# Mutating a nanobody against an Alkalibaculum B12-binding domain protein

A lysine on a target helix stood out at this site, meeting the nanobody's CDR3 through both a salt bridge and backbone hydrogen bonds. The target was a B12-binding N-terminal domain-containing protein from Alkalibaculum, possibly just one domain of it.

Target sequence: MIDYEGFSKALGKLHEEEALRLAHEFINSDPNEEEEKLFMKAAQNGIDTVAEQFEMRKYSVGELIYAKEILSQIMDMILPKMHAVES

Starting nanobody: QVQLQESGGGLVQPGGSLRLSCAASGSIPSKNLMGWYRQAPGKQREPVAISSTDGETYYAEPVKGRFTISRDNAQNKVYLQMNSLKPEDTAVYYCWLDAVRSPFGSWGQGTQVTVSS

Backbone model:
């Protein structure tokens, strides 16, 4: 079972280890295209949270970069295995 | 779509200086982050210096006090003044632009910086 809300929350709070764990569980579940779409939406929701914190000055530029690095690492792990990598 | 073009790389002696430039063109978000990452052979890509459109900056610890980022919001350009260069600064430097709310940023092609005695 894929924990989309848990992933969004972990990413939004910069909880790197939890976000990586949940992304690993997602890709190892052999997700279908709908599950992949939902996971990507969860990633966007997490980034929206980080952006809100940055805009409110609660997160620094460094924290925003950290969130982007976490997501980049996750995308490097999952995108090669996903069905929706068509151009 | 955003296109990024770096310039200013090259070969320099230890202690020397270089100035990198990056120009962004295309559909550029009014609020963004721009700056540089670098990647040395066999190492992970790492952030070097990043500036927001409102003037906030980030510097990696190894470059603080030696590198200065500046930006021209009107022209969508950023500059990296690299002083007191060391051999460990040798890397390909990539310009990076991020729309803040986008899950993916945009990357330039990279410019080689080589610091060698």
């Amino acid at each position: 079972m894929i924990d989309y809300e848990g992933f969004s929350k972990a990413l939004g709070k910069l909880h790197e280890e939890e976000a990586l764990r949940l992304a690993h569980e997602f890709i190892n579940s052999d997700p279908n295209e709908e599950e992949e779409k939902l996971f990507m939406k969860a990633a966007q929701n997490g980034i929206d949270t980080v952006a809100e914190q940055f805009e409110m000055r609660k997160y620094s530029v460094g924290e925003l970069i950290y969130a982007k690095e976490i997501l980049s690492q996750i995308m490097d792990m999952i995108l090669p295995k996903m069905h929706a990598v068509e151009s | 779509q955003v296109q990024l073009q770096e310039s200013g790389g090259g070969l320099v002696q230890p202690g020397g200086s270089l100035r990198l430039s990056c120009a962004a063109s295309g559909s550029i978000p009014s609020k963004n982050l721009m700056g540089w990452y670098r990647q040395a052979p066999g190492k992970q890509r790492e952030p070097v210096a990043i500036s927001s459109t409102d003037g906030e900056t980030y510097y990696a610890e190894p470059v603080k006090g030696r590198f200065t980022i500046s930006r021209d919001n009107a022209q969508n350009k950023v500059y990296l003044q690299m002083n007191s260069l060391k051999p460990e600064d040798t890397a390909v430097y990539y310009c990076w632009l991020d729309a803040v709310r986008s899950p993916f940023g945009s990357w330039g092609q990279g410019t080689q910086v080589t610091v060698s005695s």

Numbering runs sequentially along each chain, without an antibody scheme. All structures and binding effects here were computed, and would need confirming by experiment.

The lysine was the target's K68. Around it lay a hydrophobic patch (V61, L64, I65), an acidic stretch (D48, E52, E55) and a loop carrying R57. Each mutant was built on the current lead, initially the starting nanobody, and compared with it.

## 1. L33S

L33S in CDR1 was predicted to impair binding severely. Leucine had rested against the target's V61 and L64, whereas serine only grazed L64. The small polar side chain probably left this hydrophobic patch poorly covered.

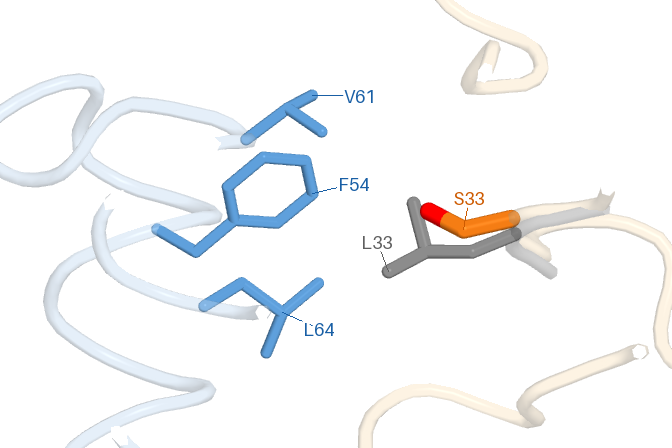
L33S beside target F54, V61 and L64, with the old side chain gray, the new one orange and target residues blue. Dashes in these pictures mark polar contacts in a single prediction; some don't hold up in repeat predictions, and the text doesn't count them.

## 2. A99G

Predicted binding improved with A99G in CDR3, which became the current lead. Alanine had made no steady contact, but glycine's backbone hydrogen-bonded to target K68, perhaps because the loop could bend more freely. The binder's W96 also reached K68, while its L33 lost target V61.

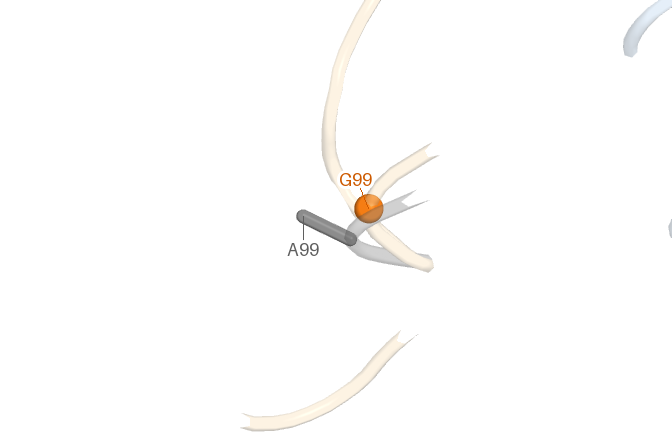
A99G, with no target residue close enough to be drawn.

## 3. I50L, R101K, F104I

Together, I50L, R101K and F104I were predicted to impair binding sharply. In CDR2, leucine kept the contact with target I65. In CDR3, lysine lost arginine's salt bridges to target D48 and E55, and isoleucine only brushed M75 and L79, part of a surface phenylalanine had covered. Either loss could have mattered.

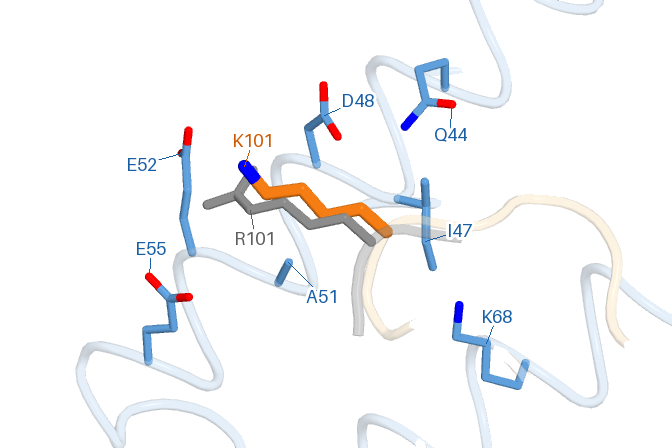
R101K near target Q44, D48, A51 and E55.

## 4. Y58M, R101Y, S102G

The combination of Y58M, R101Y and S102G was predicted to improve binding, and all three were carried forward. Tyrosine 101 replaced the salt bridges by lying along target D48, A51, E52 and E55 and hydrogen-bonding to E55. Glycine 102 kept the backbone bond to target K68, and methionine 58 in CDR2 retained V61 and G62 but lost I65. No mutation could be credited alone.

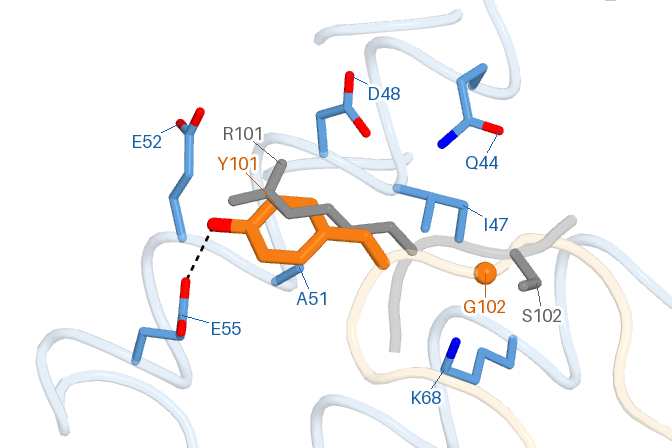
R101Y and S102G near target D48, A51, E52, E55 and K68.

## 5. V100I

V100I in CDR3 was predicted to impair binding. Isoleucine added target E55 and L64 to valine's contacts with A51 and F54, but lost the backbone hydrogen bond to K68. The binder's E56 also lost its salt bridge to target R57. The extra packing apparently did not repay those polar losses.

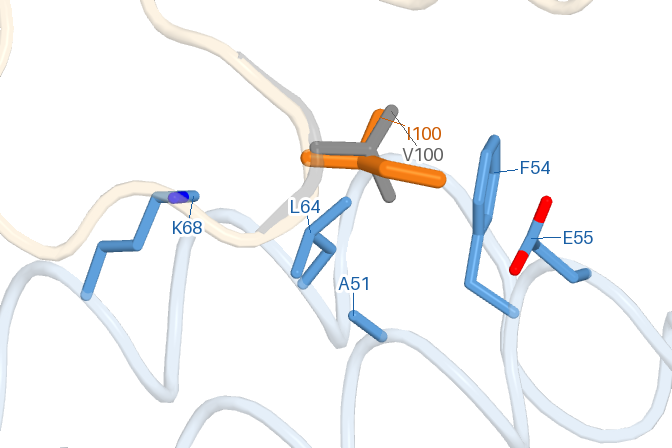
V100I among target A51, F54, E55, L64 and K68.

## 6. E56I

A large drop in predicted binding followed E56I in CDR2. Glutamate had paired with target R57 and hydrogen-bonded to the backbone of V61. Isoleucine touched target F54 and V61 but could form neither bond, and the binder's D54 also let go of R57. This spot seemed to need a polar partner.

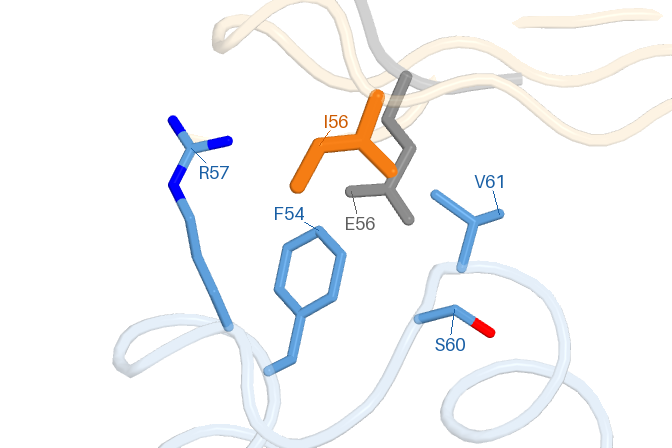
E56I near target F54, R57, S60 and V61.

## 7. D54Q, D98E, Y101N

D54Q, D98E and Y101N were predicted to impair binding greatly. Glutamine 54 in CDR2 traded the salt bridge with target R57 for a backbone hydrogen bond, while glutamate 98 in CDR3 stayed paired with K68. Asparagine 101 hydrogen-bonded to target D48 but gave up tyrosine's broad coverage. The lost charge pair and the smaller footprint were both plausible causes.

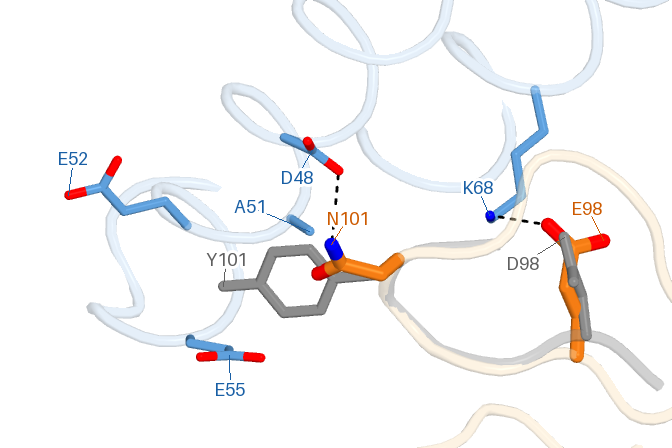
Y101N and D98E near target D48, A51, E55 and K68.

## 8. S52D, D98Q

With S52D and D98Q, predicted binding fell steeply. Aspartate 52 in CDR2 pressed against target F54, an awkward neighbor for a charge. Neutral glutamine 98 still touched target K68 but could not form the salt bridge, and the binder's W96 lost K68 too. The two effects could not be separated.

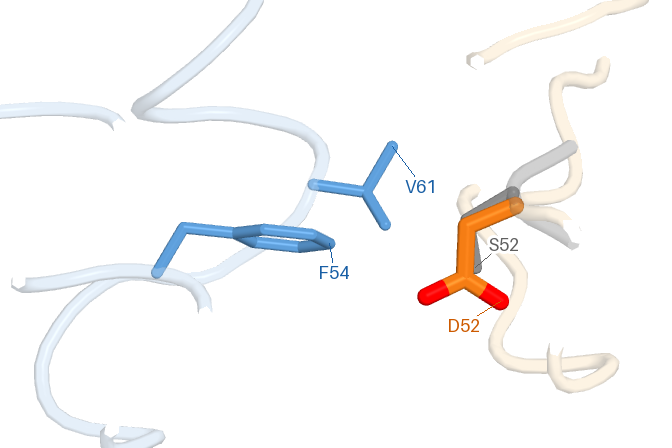
S52D beside target F54 and V61.

## 9. V100A, P103T, F104W

The CDR3 mutations V100A, P103T and F104W were predicted to impair binding heavily. Alanine made no steady contact, threonine exchanged target Q44 for a backbone bond to K68, and tryptophan touched L71 instead of M75. Backbone bonds from binder positions 99, 100 and 101 disappeared, suggesting that the loop had shifted.

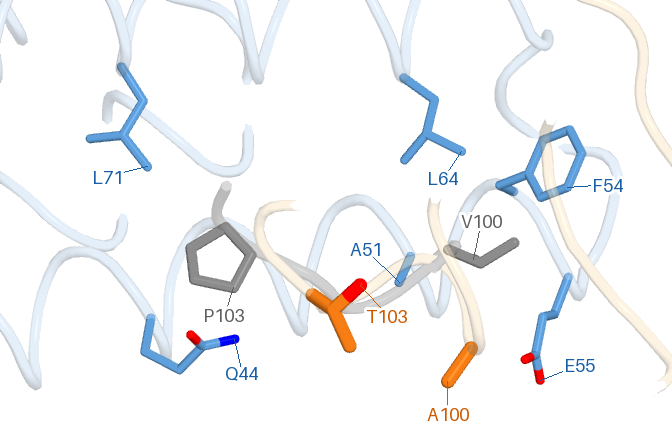
V100A and P103T near target Q44, A51, F54 and L71.

## 10. L33F

L33F was predicted to impair binding markedly. The ring added target F54 and I65 to leucine's contacts, but the binder's D54 lost its salt bridge to R57 and its V100 lost the backbone bond to K68. Its bulk may have pushed neighboring loops out of place.

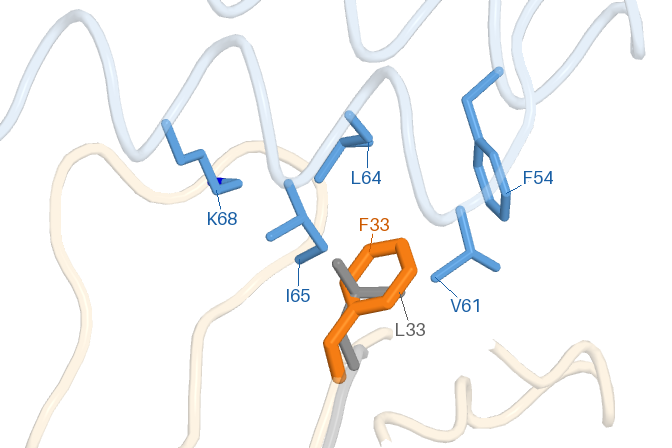
L33F among target F54, V61, L64 and I65.

## 11. I50F, P103L

I50F with P103L was predicted to improve binding, and the pair joined the current lead. Phenylalanine 50 kept target I65 but lost V61. Leucine 103 reached beyond proline's contact with target Q44 to I47 and L71, while the binder's F104 regained M40 and L79. Fuller hydrophobic coverage by CDR3 was a plausible explanation, though neither mutation was tested alone.

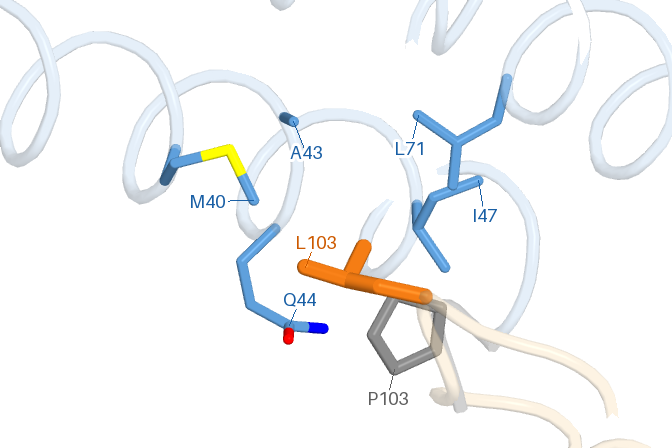
P103L near target M40, Q44, I47 and L71.

## 12. D54F, W96F, D98G

Binding was predicted to suffer from D54F, W96F and D98G. The binder's new phenylalanine 54 touched the target's own F54 and E55, at the cost of the R57 salt bridge. In CDR3, positions 96 and 98 lost all steady contact, giving up target I65 and K68. These losses probably outweighed the new packing.

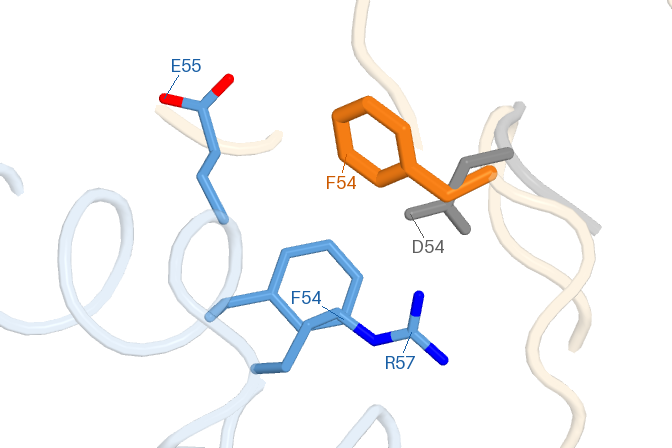
The binder's D54F near target F54, E55 and R57.

## 13. F50N, D98G, Y101R

F50N, D98G and Y101R brought a large predicted impairment. Arginine restored salt bridges to target D48 and E55, but glycine removed the one to K68. Asparagine still touched target I65, though a polar amide is a poor match for that hydrocarbon side chain.

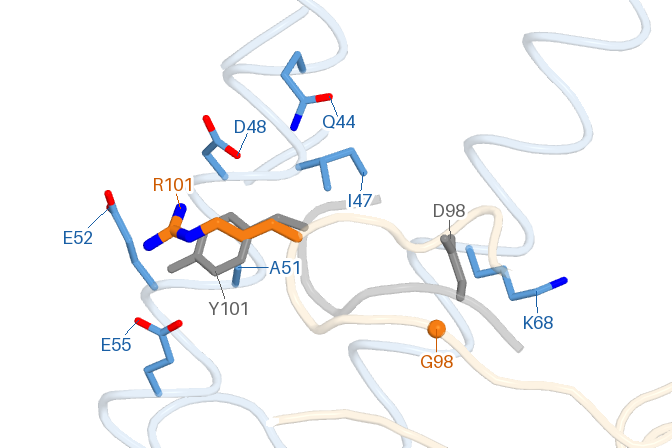
Y101R and D98G near target D48, E55 and K68.

## 14. L33K, D54N

L33K with D54N was predicted to impair binding severely. The complex could not be modelled reliably, so the new contacts were unknown. In the current lead's arrangement, lysine would bring a charge into the target's hydrophobic patch, and asparagine would remove the charge facing R57.

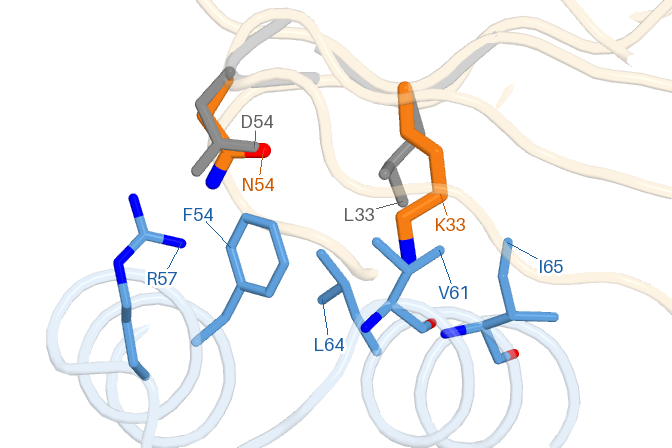
L33K and D54N laid onto the earlier design's pose, near target R57, V61, L64 and I65.

## 15. M58L

M58L left predicted binding about the same, so the current lead stayed. Leucine kept target G62, although both it and the binder's L33 lost V61. Those particular contacts appeared dispensable.

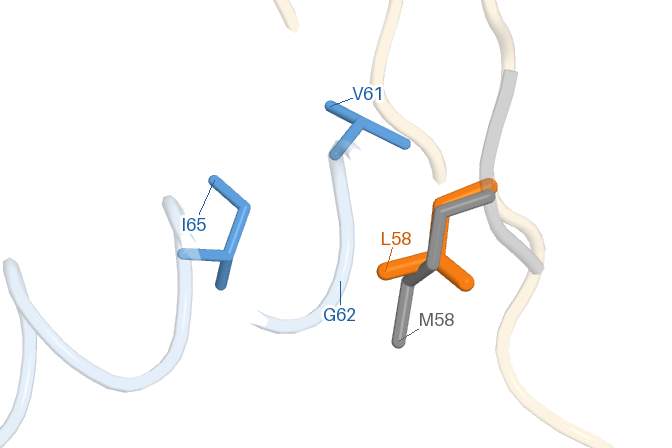
M58L near target V61, G62 and I65.

## 16. M58D, Y101R

Little changed in predicted binding with M58D and Y101R, and neither was kept. Aspartate retained methionine's contacts with target V61 and G62, while arginine swapped tyrosine's broad packing for salt bridges to D48 and E55. Arginine thus looked workable, which pointed toward F50N or D98G as the trouble in mutant 13.

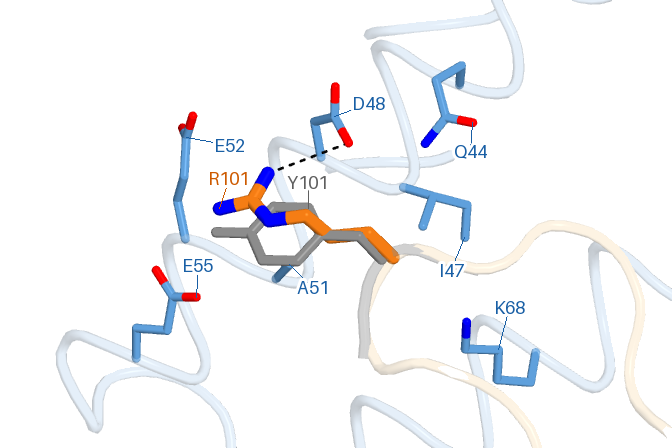
Y101R near target D48, A51, E52 and E55.

## 17. L33V, V100F

L33V and V100F were predicted to be roughly neutral together, and were not adopted. Valine 33 kept only target I65. Phenylalanine 100 lay against target F54 and E55 and, unlike isoleucine earlier, preserved the backbone bond to K68. The larger residue may have compensated for the smaller one.

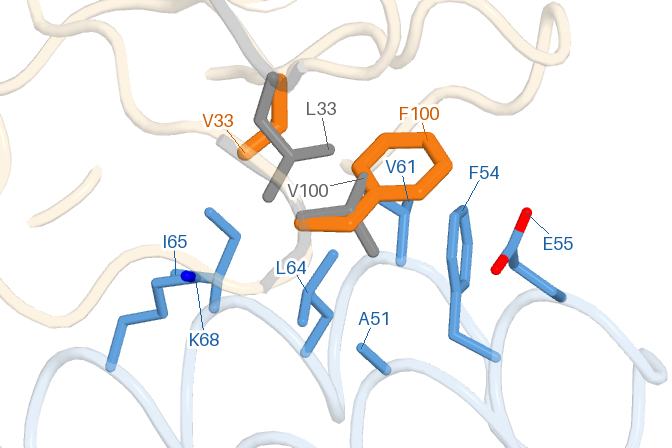
V100F and L33V near target F54, E55, I65 and K68.

## 18. L33I, Y101E, F104L

The mutant carrying L33I, Y101E and F104L was predicted to bind more weakly. Glutamate sat close to target D48, where like charges would repel. Isoleucine 33 gained target F54 but lost V61 and I65, and leucine 104 kept only M75, so reduced hydrophobic coverage may also have contributed.

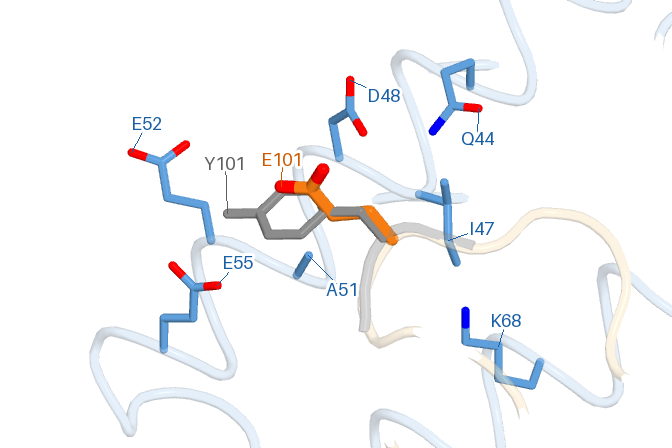
Y101E near target D48, E52 and E55.

## 19. V100A

On its own, V100A was predicted to impair binding. The backbone bond to target K68 survived, but alanine was too short to keep valine's contacts with A51, F54 and L64. Side-chain packing therefore seemed to matter here alongside the hydrogen bond.

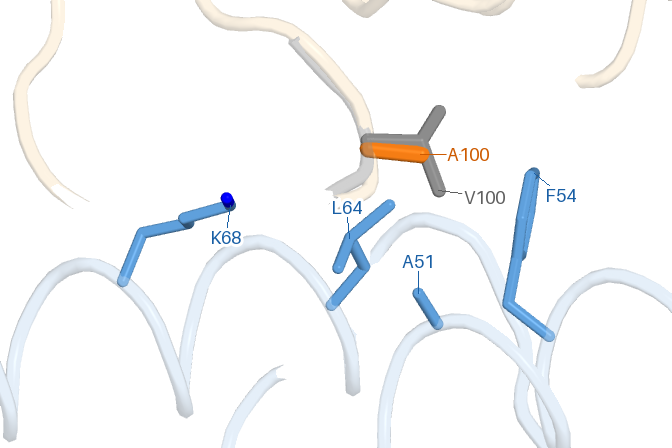
V100A near target A51, F54, L64 and K68.

## What the predictions favor

Mutant 11 was the best design, with a confidently modelled interface and much stronger predicted binding than the start. It carried I50F, Y58M, A99G, R101Y, S102G and P103L.

Final nanobody: QVQLQESGGGLVQPGGSLRLSCAASGSIPSKNLMGWYRQAPGKQREPVAFSSTDGETMYAEPVKGRFTISRDNAQNKVYLQMNSLKPEDTAVYYCWLDGVYGLFGSWGQGTQVTVSS

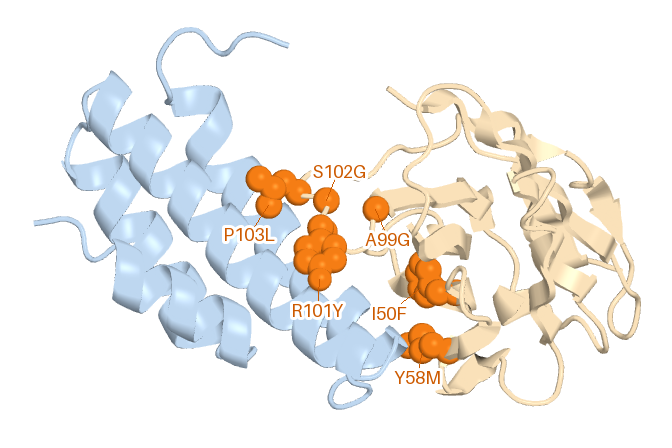
The final complex, with the target pale blue, the binder pale orange and side chains that differ from the start as orange spheres.

The predictions favored a CDR3 wrapped around target K68, with an acid at binder position 98, W96 alongside, and backbone hydrogen bonds from G99, V100 and G102. Binder position 101 suited tyrosine or arginine against the target's acidic stretch. The binder's L103 and F104 covered the hydrophobic surface formed by target M40, I47, L71, M75 and L79.

The target's V61, L64 and I65 suited a medium-sized aliphatic residue at binder position 33, with leucine the best supported, and a hydrophobic one at 50. Valine at 100 combined packing with the K68 bond. Near the target's R57 and the V61 backbone, the predictions favored acids at binder positions 54 and 56, while 58 was tolerant.

Mutations to avoid, by these predictions, were serine or phenylalanine at binder position 33, alanine or isoleucine at 100, and isoleucine at 56. Removing the charge at 54 or 98, shrinking 104 and placing an acid at 101 also looked unfavorable, although these were only tried in combinations.